# Reworking a minibinder against a bacterial four-helix bundle protein

Our starting design was a helical minibinder of 84 residues, and it had no convincing way of sitting on its target, a bacterial four-helix bundle protein. Every structure and outcome here was computed rather than measured, so binding is only ever a model's prediction.

Target sequence: MKGFRGLKVWQEGKELAVEIYKITQKGAFYRDFSLKDQIRRSGVSFPSNIAEGDERETNREAVRFFYMAKGSLAELQTQLEIAFEIGYIDEATFRQLDEKCASLGKKLGSLIKYRSKGNGRKERGNG

Starting binder: SKEELADELLELAMEGVASMTDLSESERAKIMQLAIGAIDKILDAFENEELGDEALDAAIRAFSEATGIPEDEVRERYERLLRR

Here is the predicted structure of the unmutated complex.
């Protein structure tokens, strides 16, 4: 894949956002319009900021957007924990999603390090 | 060149942040945003000698205060790339 779609952190972030939509379409979570909207925004913002950063020409602007993505991830983790504590999702669902967030955080950290070393956009296969 | 200096300072900022202990991810992000802002100002001075030494000194100090990187190291990189 070319462009940001070739980034695993983007692919997995997009998949997580889809999963957030699925879990917020059920039960009490669905009926809490405020938290539902907030967590969906955080979930979409994560891969969106990664895509934006990958499109930037300079490493410092790319890193700026990647740190914005880190912020969205922290918001999502906070919102997932709140959802668990108020009973909207069970512990198994919370642990699974929280672990996915942690894994994405590590991948994003590696991407930030890569661009901070002056490497430019990561090479992703040619067709 | 300007972008070569920018990339060196960005890497240096990341090294400075990495050496700090007990920072949350939010704190790391804030420090990097401050460092990138200071880099922009250092680059302004790199391109425009009319800005004067006070602007450069302030930008280097801001970078150093945010990242913990010594001002002398930042100035050394600036001067080295300016001579190229």
């Amino acid at each position: 894949m070319k462009g940001f779609r070739g980034l695993k952190v983007w692919q997995e972030g997009k998949e997580l956002a889809v999963e957030i939509y699925k879990i917020t379409q059920k039960g009490a979570f669905y009926r809490d319009f405020s938290l539902k909207d907030q967590i969906r925004r955080s979930g979409v913002s994560f891969p969106s900021n990664i895509a934006e950063g990958d499109e930037r020409e300079t490493n410092r602007e790319a890193v700026r957007f990647f740190y914005m993505a880190k912020g969205s991830l922290a918001e999502l983790q906070t919102q997932l924990e709140i959802a668990f504590e108020i009973g909207y999702i069970d512990e198994a669902t919370f642990r699974q999603l929280d672990e996915k967030c942690a894994s994405l955080g590590k991948k994003l950290g590696s991407l930030i390090k890569y661009r901070s070393k002056g490497n430019g956009r990561k090479e992703r296969g040619n067709g | 060149s300007k972008e070569e200096l920018a990339d060196e300072l960005l890497e240096l900022a990341m090294e400075g942040v990495a050496s700090m202990t007990d920072l949350s991810e939010s704190e790391r992000a804030k420090i990097m945003q401050l460092a990138i802002g200071a880099i922009d100002k250092i680059l302004d001075a790199f391109e425009n000698e009319e800005l004067g030494d006070e602007a450069l000194d302030a930008a280097i100090r801001a970078f150093s205060e945010a990242t913990g990187i010594p001002e002398d190291e930042v100035r050394e990189r600036y001067e080295r790339l300016l001579r190229r």

Each round altered the incumbent, meaning the best design up to that point. Replacements were always in the binder.

## Round 1: Met32 to Gln

Replacing Met32 with Gln, in the binder's second helix, reduced predicted binding. A greasy side chain became a polar amide, but neither version docked reliably, so no contact could explain the loss.

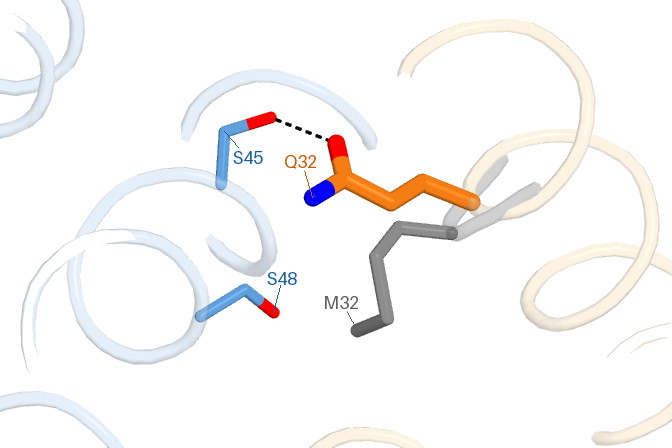
Met32 to Gln near target Ser45 and Ser48, with the old binder laid onto the new pose, the old side chain gray, the new one orange and target residues blue. Dashes in these pictures mark polar contacts in a single prediction; the text follows the consensus of the predictions, so the two can differ.

## Round 2: Glu25 to Lys

Predicted binding was also reduced by Glu25 to Lys. This reversed a charge on the second helix, and the binder's placement stayed uncertain.

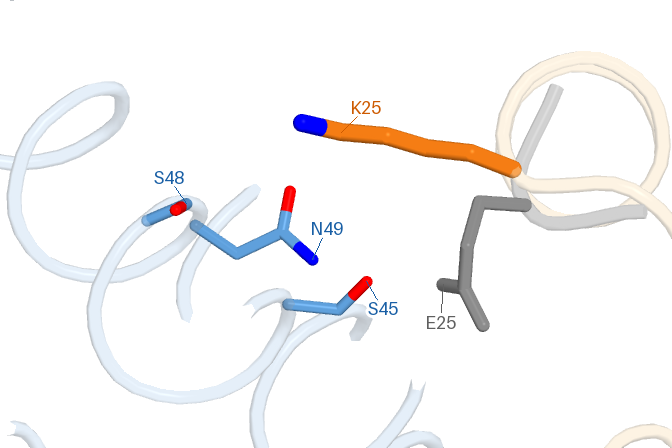
Glu25 to Lys near target Ser45, Ser48 and Asn49, with the old binder overlaid on the new pose.

## Round 3: Glu25 to Leu

With Glu25 changed to Leu, predicted binding was again reduced. Neither a positive nor a hydrophobic side chain had matched the acid, though without a dependable pose we could not say why.

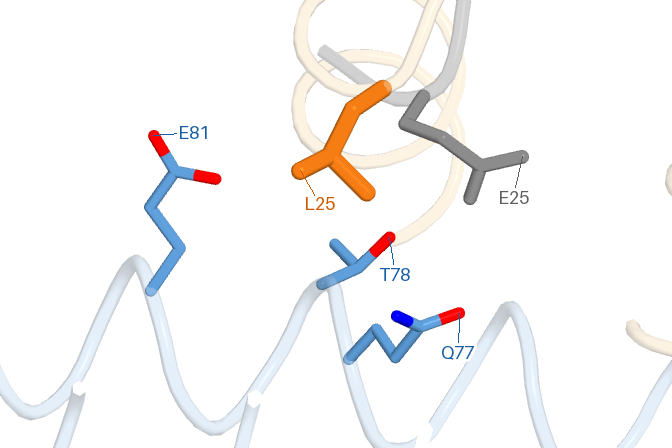
Glu25 to Leu near target Gln77, Thr78 and Glu81, with the old binder overlaid on the new pose.

## Round 4: Glu25 to Asp and Asp40 to Tyr

Together, Glu25 to Asp and Asp40 to Tyr reduced predicted binding. One second-helix acid was shortened and another became aromatic. The docking remained unsettled, and neither replacement could be blamed alone.

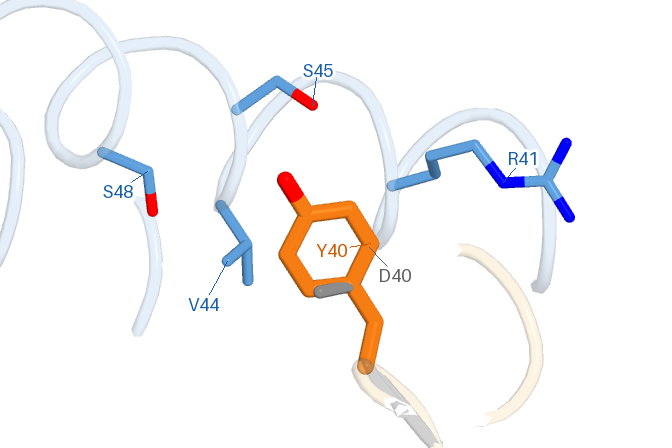
Asp40 to Tyr near target Arg41, Val44, Ser45 and Ser48, with the old binder overlaid on the new pose.

## Round 5: Leu10 to Tyr

In the first helix, Leu10 to Tyr left predicted binding reduced. The larger, aromatic side chain brought no trustworthy pose to interpret.

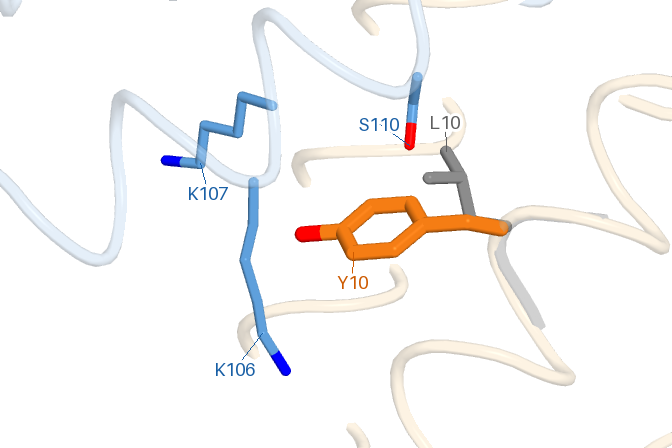
Leu10 to Tyr near target Lys106, Lys107 and Ser110, with the old binder overlaid on the new pose.

## Round 6: Leu10 to Ser

Leu10 to Ser likewise reduced predicted binding. Small, polar serine gave up most of leucine's hydrophobic surface, and the binder still had no clear site.

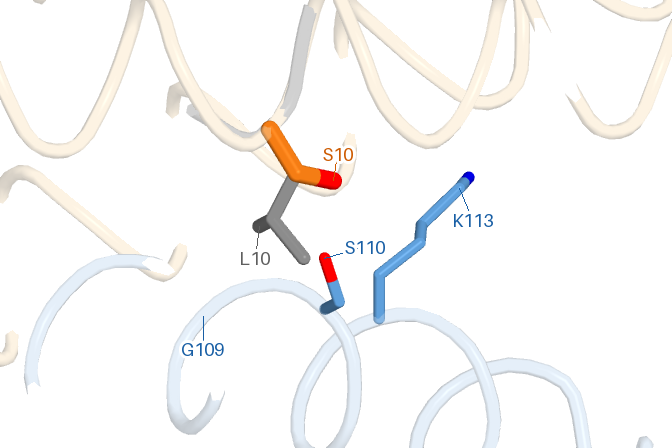
Leu10 to Ser near target Gly109, Ser110 and Lys113, with the old binder overlaid on the new pose.

## Round 7: Leu10 to Ala and Met32 to Phe

When Leu10 to Ala was paired with Met32 to Phe, predicted binding was reduced. The first helix lost bulk and the second gained a ring, but their effects could not be separated or traced to reliable contacts.

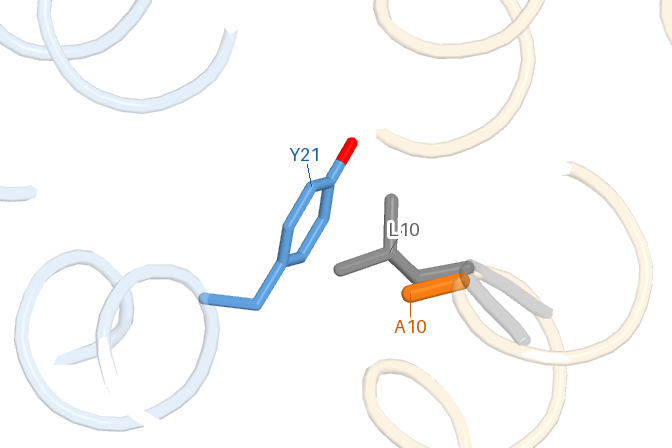
Leu10 to Ala near target Tyr21, with the old binder overlaid on the new pose.

## Round 8: Asp7 to Gln

Asp7 to Gln reduced predicted binding as well. It removed a negative charge from the first helix without settling the pose, so the starting design remained the incumbent.

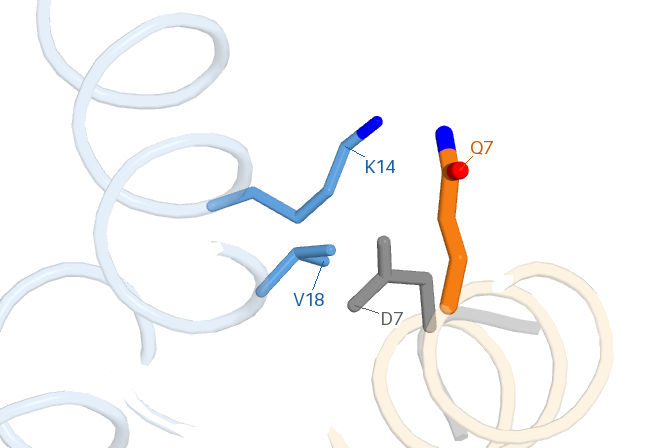
Asp7 to Gln near target Lys14 and Val18, with the old binder overlaid on the new pose.

## Round 9: Leu10 to Met

For Leu10 to Met, the outcome was reduced predicted binding. Even a hydrophobic side chain of similar size failed to match leucine, and the placement was too doubtful to reveal a cause.

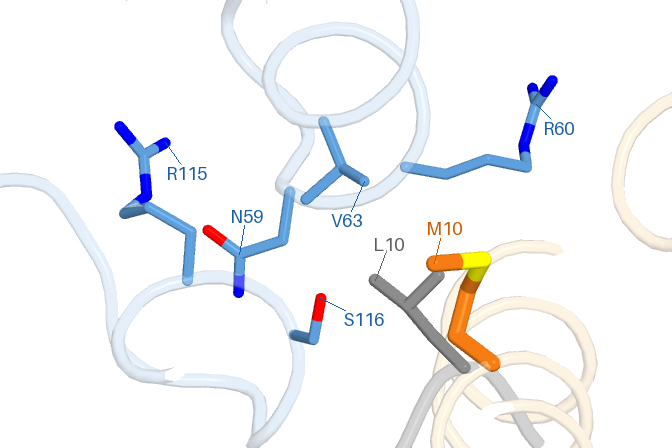
Leu10 to Met, with target Asn59, Arg60, Val63, Arg115 and Ser116.

## Round 10: Gln33 to Met

Gln33 to Met improved predicted binding, and this design became the incumbent. Now there was a credible pose, in which Met33, on the second helix, rested against target Arg64. Arginine has a hydrocarbon stretch beneath its charged tip, and flexible, nonpolar methionine probably suited that surface better than an amide did.

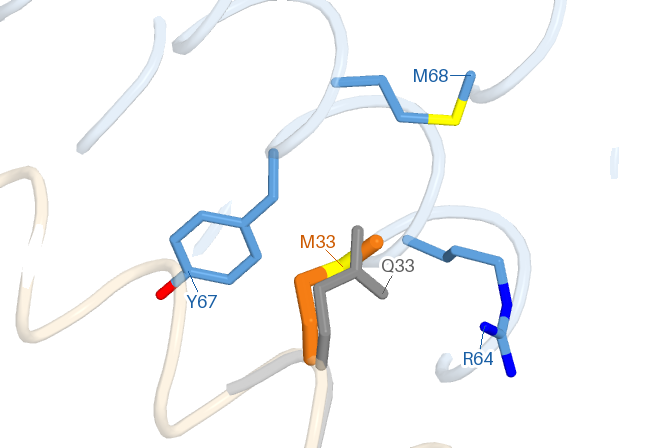
Gln33 to Met, with target Arg64, Tyr67 and Met68.

## Round 11: Glu11 to Asp

After Glu11 to Asp, predicted binding was essentially unchanged. Glu11, on the first helix, had lain against target Lys117, whereas the shorter acid only grazed Ser116 and Lys117. That close packing seemed to matter little, and the incumbent kept Glu11.

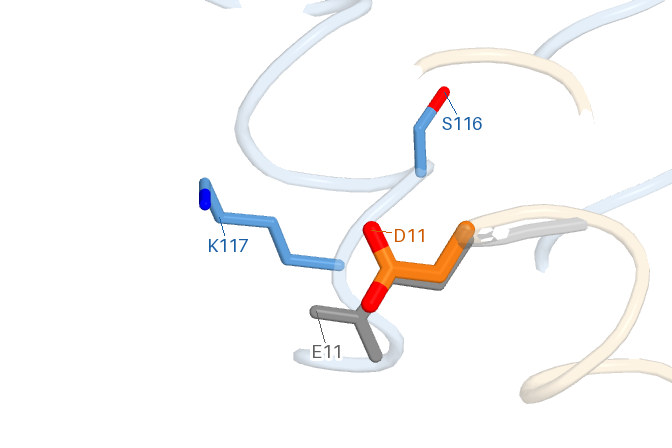
Glu11 to Asp, with target Ser116 and Lys117.

## Round 12: Leu10 to Gln

Leu10 to Gln sharply reduced predicted binding. In the incumbent, Leu10 nestled against target Asn59, Arg60 and Ser116; with glutamine, the pose became unreliable again. Since Tyr, Ser and Met had also fallen short earlier, the position probably called for leucine's branched shape as well as its nonpolar character.

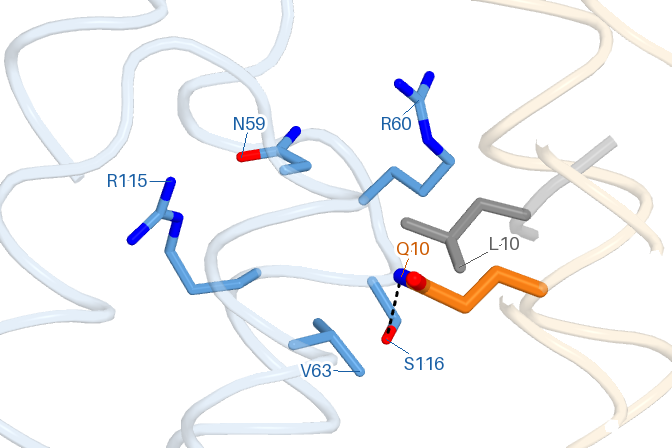
Leu10 to Gln, with target Asn59, Arg60, Val63, Arg115 and Ser116.

## Round 13: Met14 to Tyr

Predicted binding improved with Met14 to Tyr, which was carried forward. From the first helix, methionine had reached only target Ser116, while tyrosine lay against Ile112, Lys113 and Ser116. Its broad ring plausibly covered more of that target helix. Next door, binder Glu15 also gained a salt bridge to target Lys117.

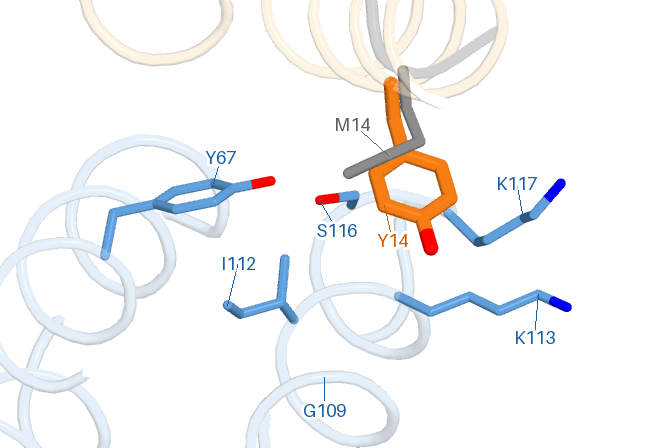
Met14 to Tyr, with target Tyr67, Gly109, Ile112, Lys113, Ser116 and Lys117.

## Round 14: Asp40 to Glu

Asp40 to Glu left predicted binding about the same. Asp40 had formed salt bridges with target Arg60 and Arg64, while lying near the like charge of Glu61. Glutamate paired with and leaned on Arg60, losing both the Arg64 bridge and the Glu61 encounter. Those changes may have canceled out, and Asp40 stayed.

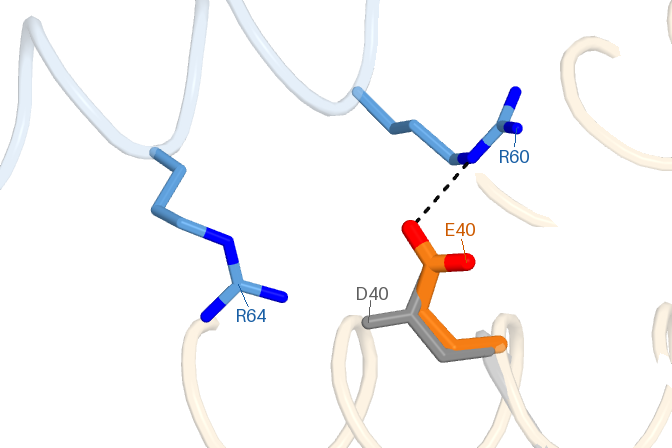
Asp40 to Glu, with target Arg60 and Arg64.

## Round 15: Ala29 to Phe

Changing Ala29 to Phe reduced predicted binding. Both side chains pressed on target Tyr67 from the second helix, so the contacts did not explain the difference. Perhaps a methyl group already filled the available space and a ring crowded it.

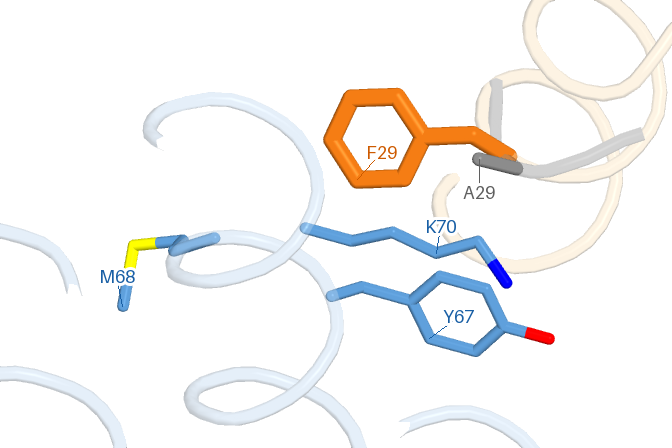
Ala29 to Phe, with target Tyr67, Met68 and Lys70.

## Round 16: Glu15 to Asp and Leu34 to Gln

Glu15 to Asp, made with Leu34 to Gln, improved predicted binding, and both entered the incumbent. The shorter acid kept the salt bridge to target Lys117. Position 34, in the second helix, had no consistent target contact as either Leu or Gln. The contacts offered no clear explanation, and neither replacement could take the credit alone.

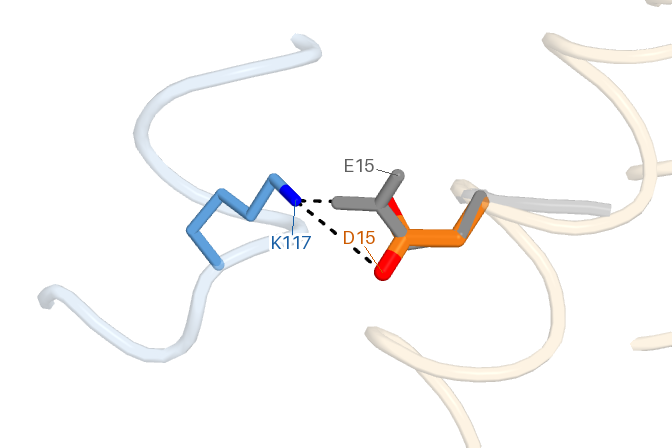
Glu15 to Asp, with target Lys117.

## Round 17: Tyr14 to Met

Returning Tyr14 to Met greatly reduced predicted binding. In this incumbent the ring spanned target Lys113, Ser116 and Lys117, while methionine met only Ser116.

Elsewhere, binder Glu3 lost its salt bridge to target Arg60. Binder Leu10 gained contact with target Val63, and binder Asp40 no longer sat close to target Glu61, but these shifts did not compensate. The ring apparently helped seat the whole binder, and we kept it.

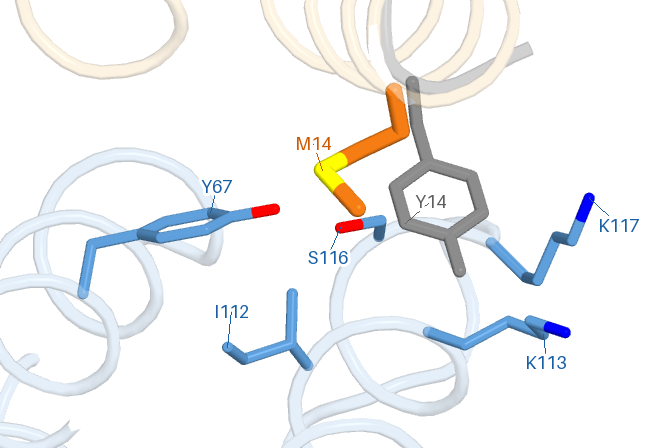
Tyr14 to Met, with target Tyr67, Ile112, Lys113, Ser116 and Lys117.

## Round 18: Leu81 to Ala

With Leu81 to Ala, predicted binding was effectively unchanged. Neither side chain made lasting contact with the target from the fourth helix, which likely explained the indifference. The incumbent stood.

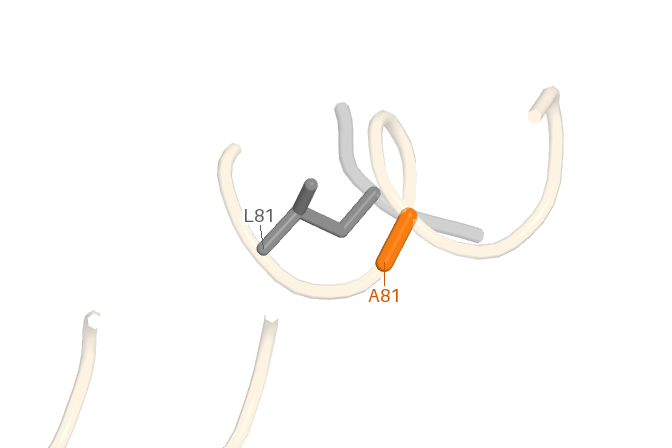
Leu81 to Ala, with no target residue close enough to be drawn.

## The final design

The best design overall came from round 16 and carried Met14 to Tyr, Glu15 to Asp, Gln33 to Met and Leu34 to Gln. Its predicted binding was greatly improved over the start, and its interface was modelled with confidence.

Final binder: SKEELADELLELAYDGVASMTDLSESERAKIMMQAIGAIDKILDAFENEELGDEALDAAIRAFSEATGIPEDEVRERYERLLRR

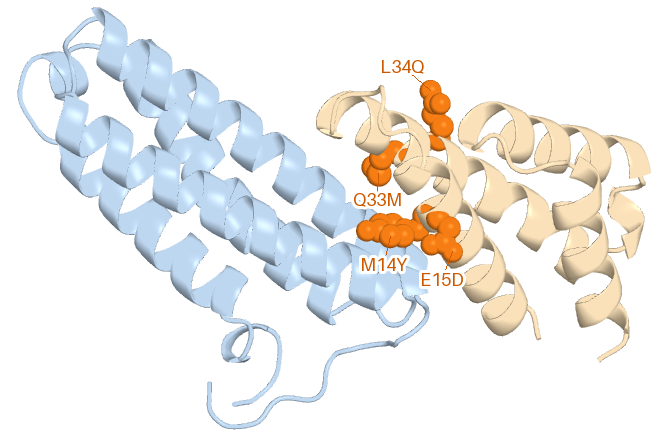
The whole final complex, with the target pale blue, the binder pale orange and side chains that differ from the start as orange spheres.

## What the predictions favored

The predictions favored two binder helices lying across target residues 59 to 70 and 113 to 118. On the first helix, they called for an aromatic ring at position 14, covering target Lys113, Ser116 and Lys117, and leucine at position 10, against Asn59, Arg60 and Ser116.

On the second helix, they preferred flexible, nonpolar Met33 against target Arg64 and Tyr67, with small Ala29 beside Tyr67. Binder Met32, Ile36 and Leu43 extended that surface over target Tyr67, Val63, Arg64 and Arg60, although the last two binder positions were never varied.

Acids complemented this positively charged face. Binder Glu3 paired with target Arg60, Glu11 and Asp15 with Lys117, Glu25 with Lys70, and Asp40 with Arg60 and Arg64. Binder Asp7 hydrogen-bonded to target Asn59. Either acid served at positions 11 and 40.

The predictions argued most strongly against losing the ring at 14 or putting polar glutamine at 10, and also against a bulky ring at 29. More tentatively, because those rounds lacked a reliable pose, they discouraged removing the acids at 7 and 25 or making position 32 polar.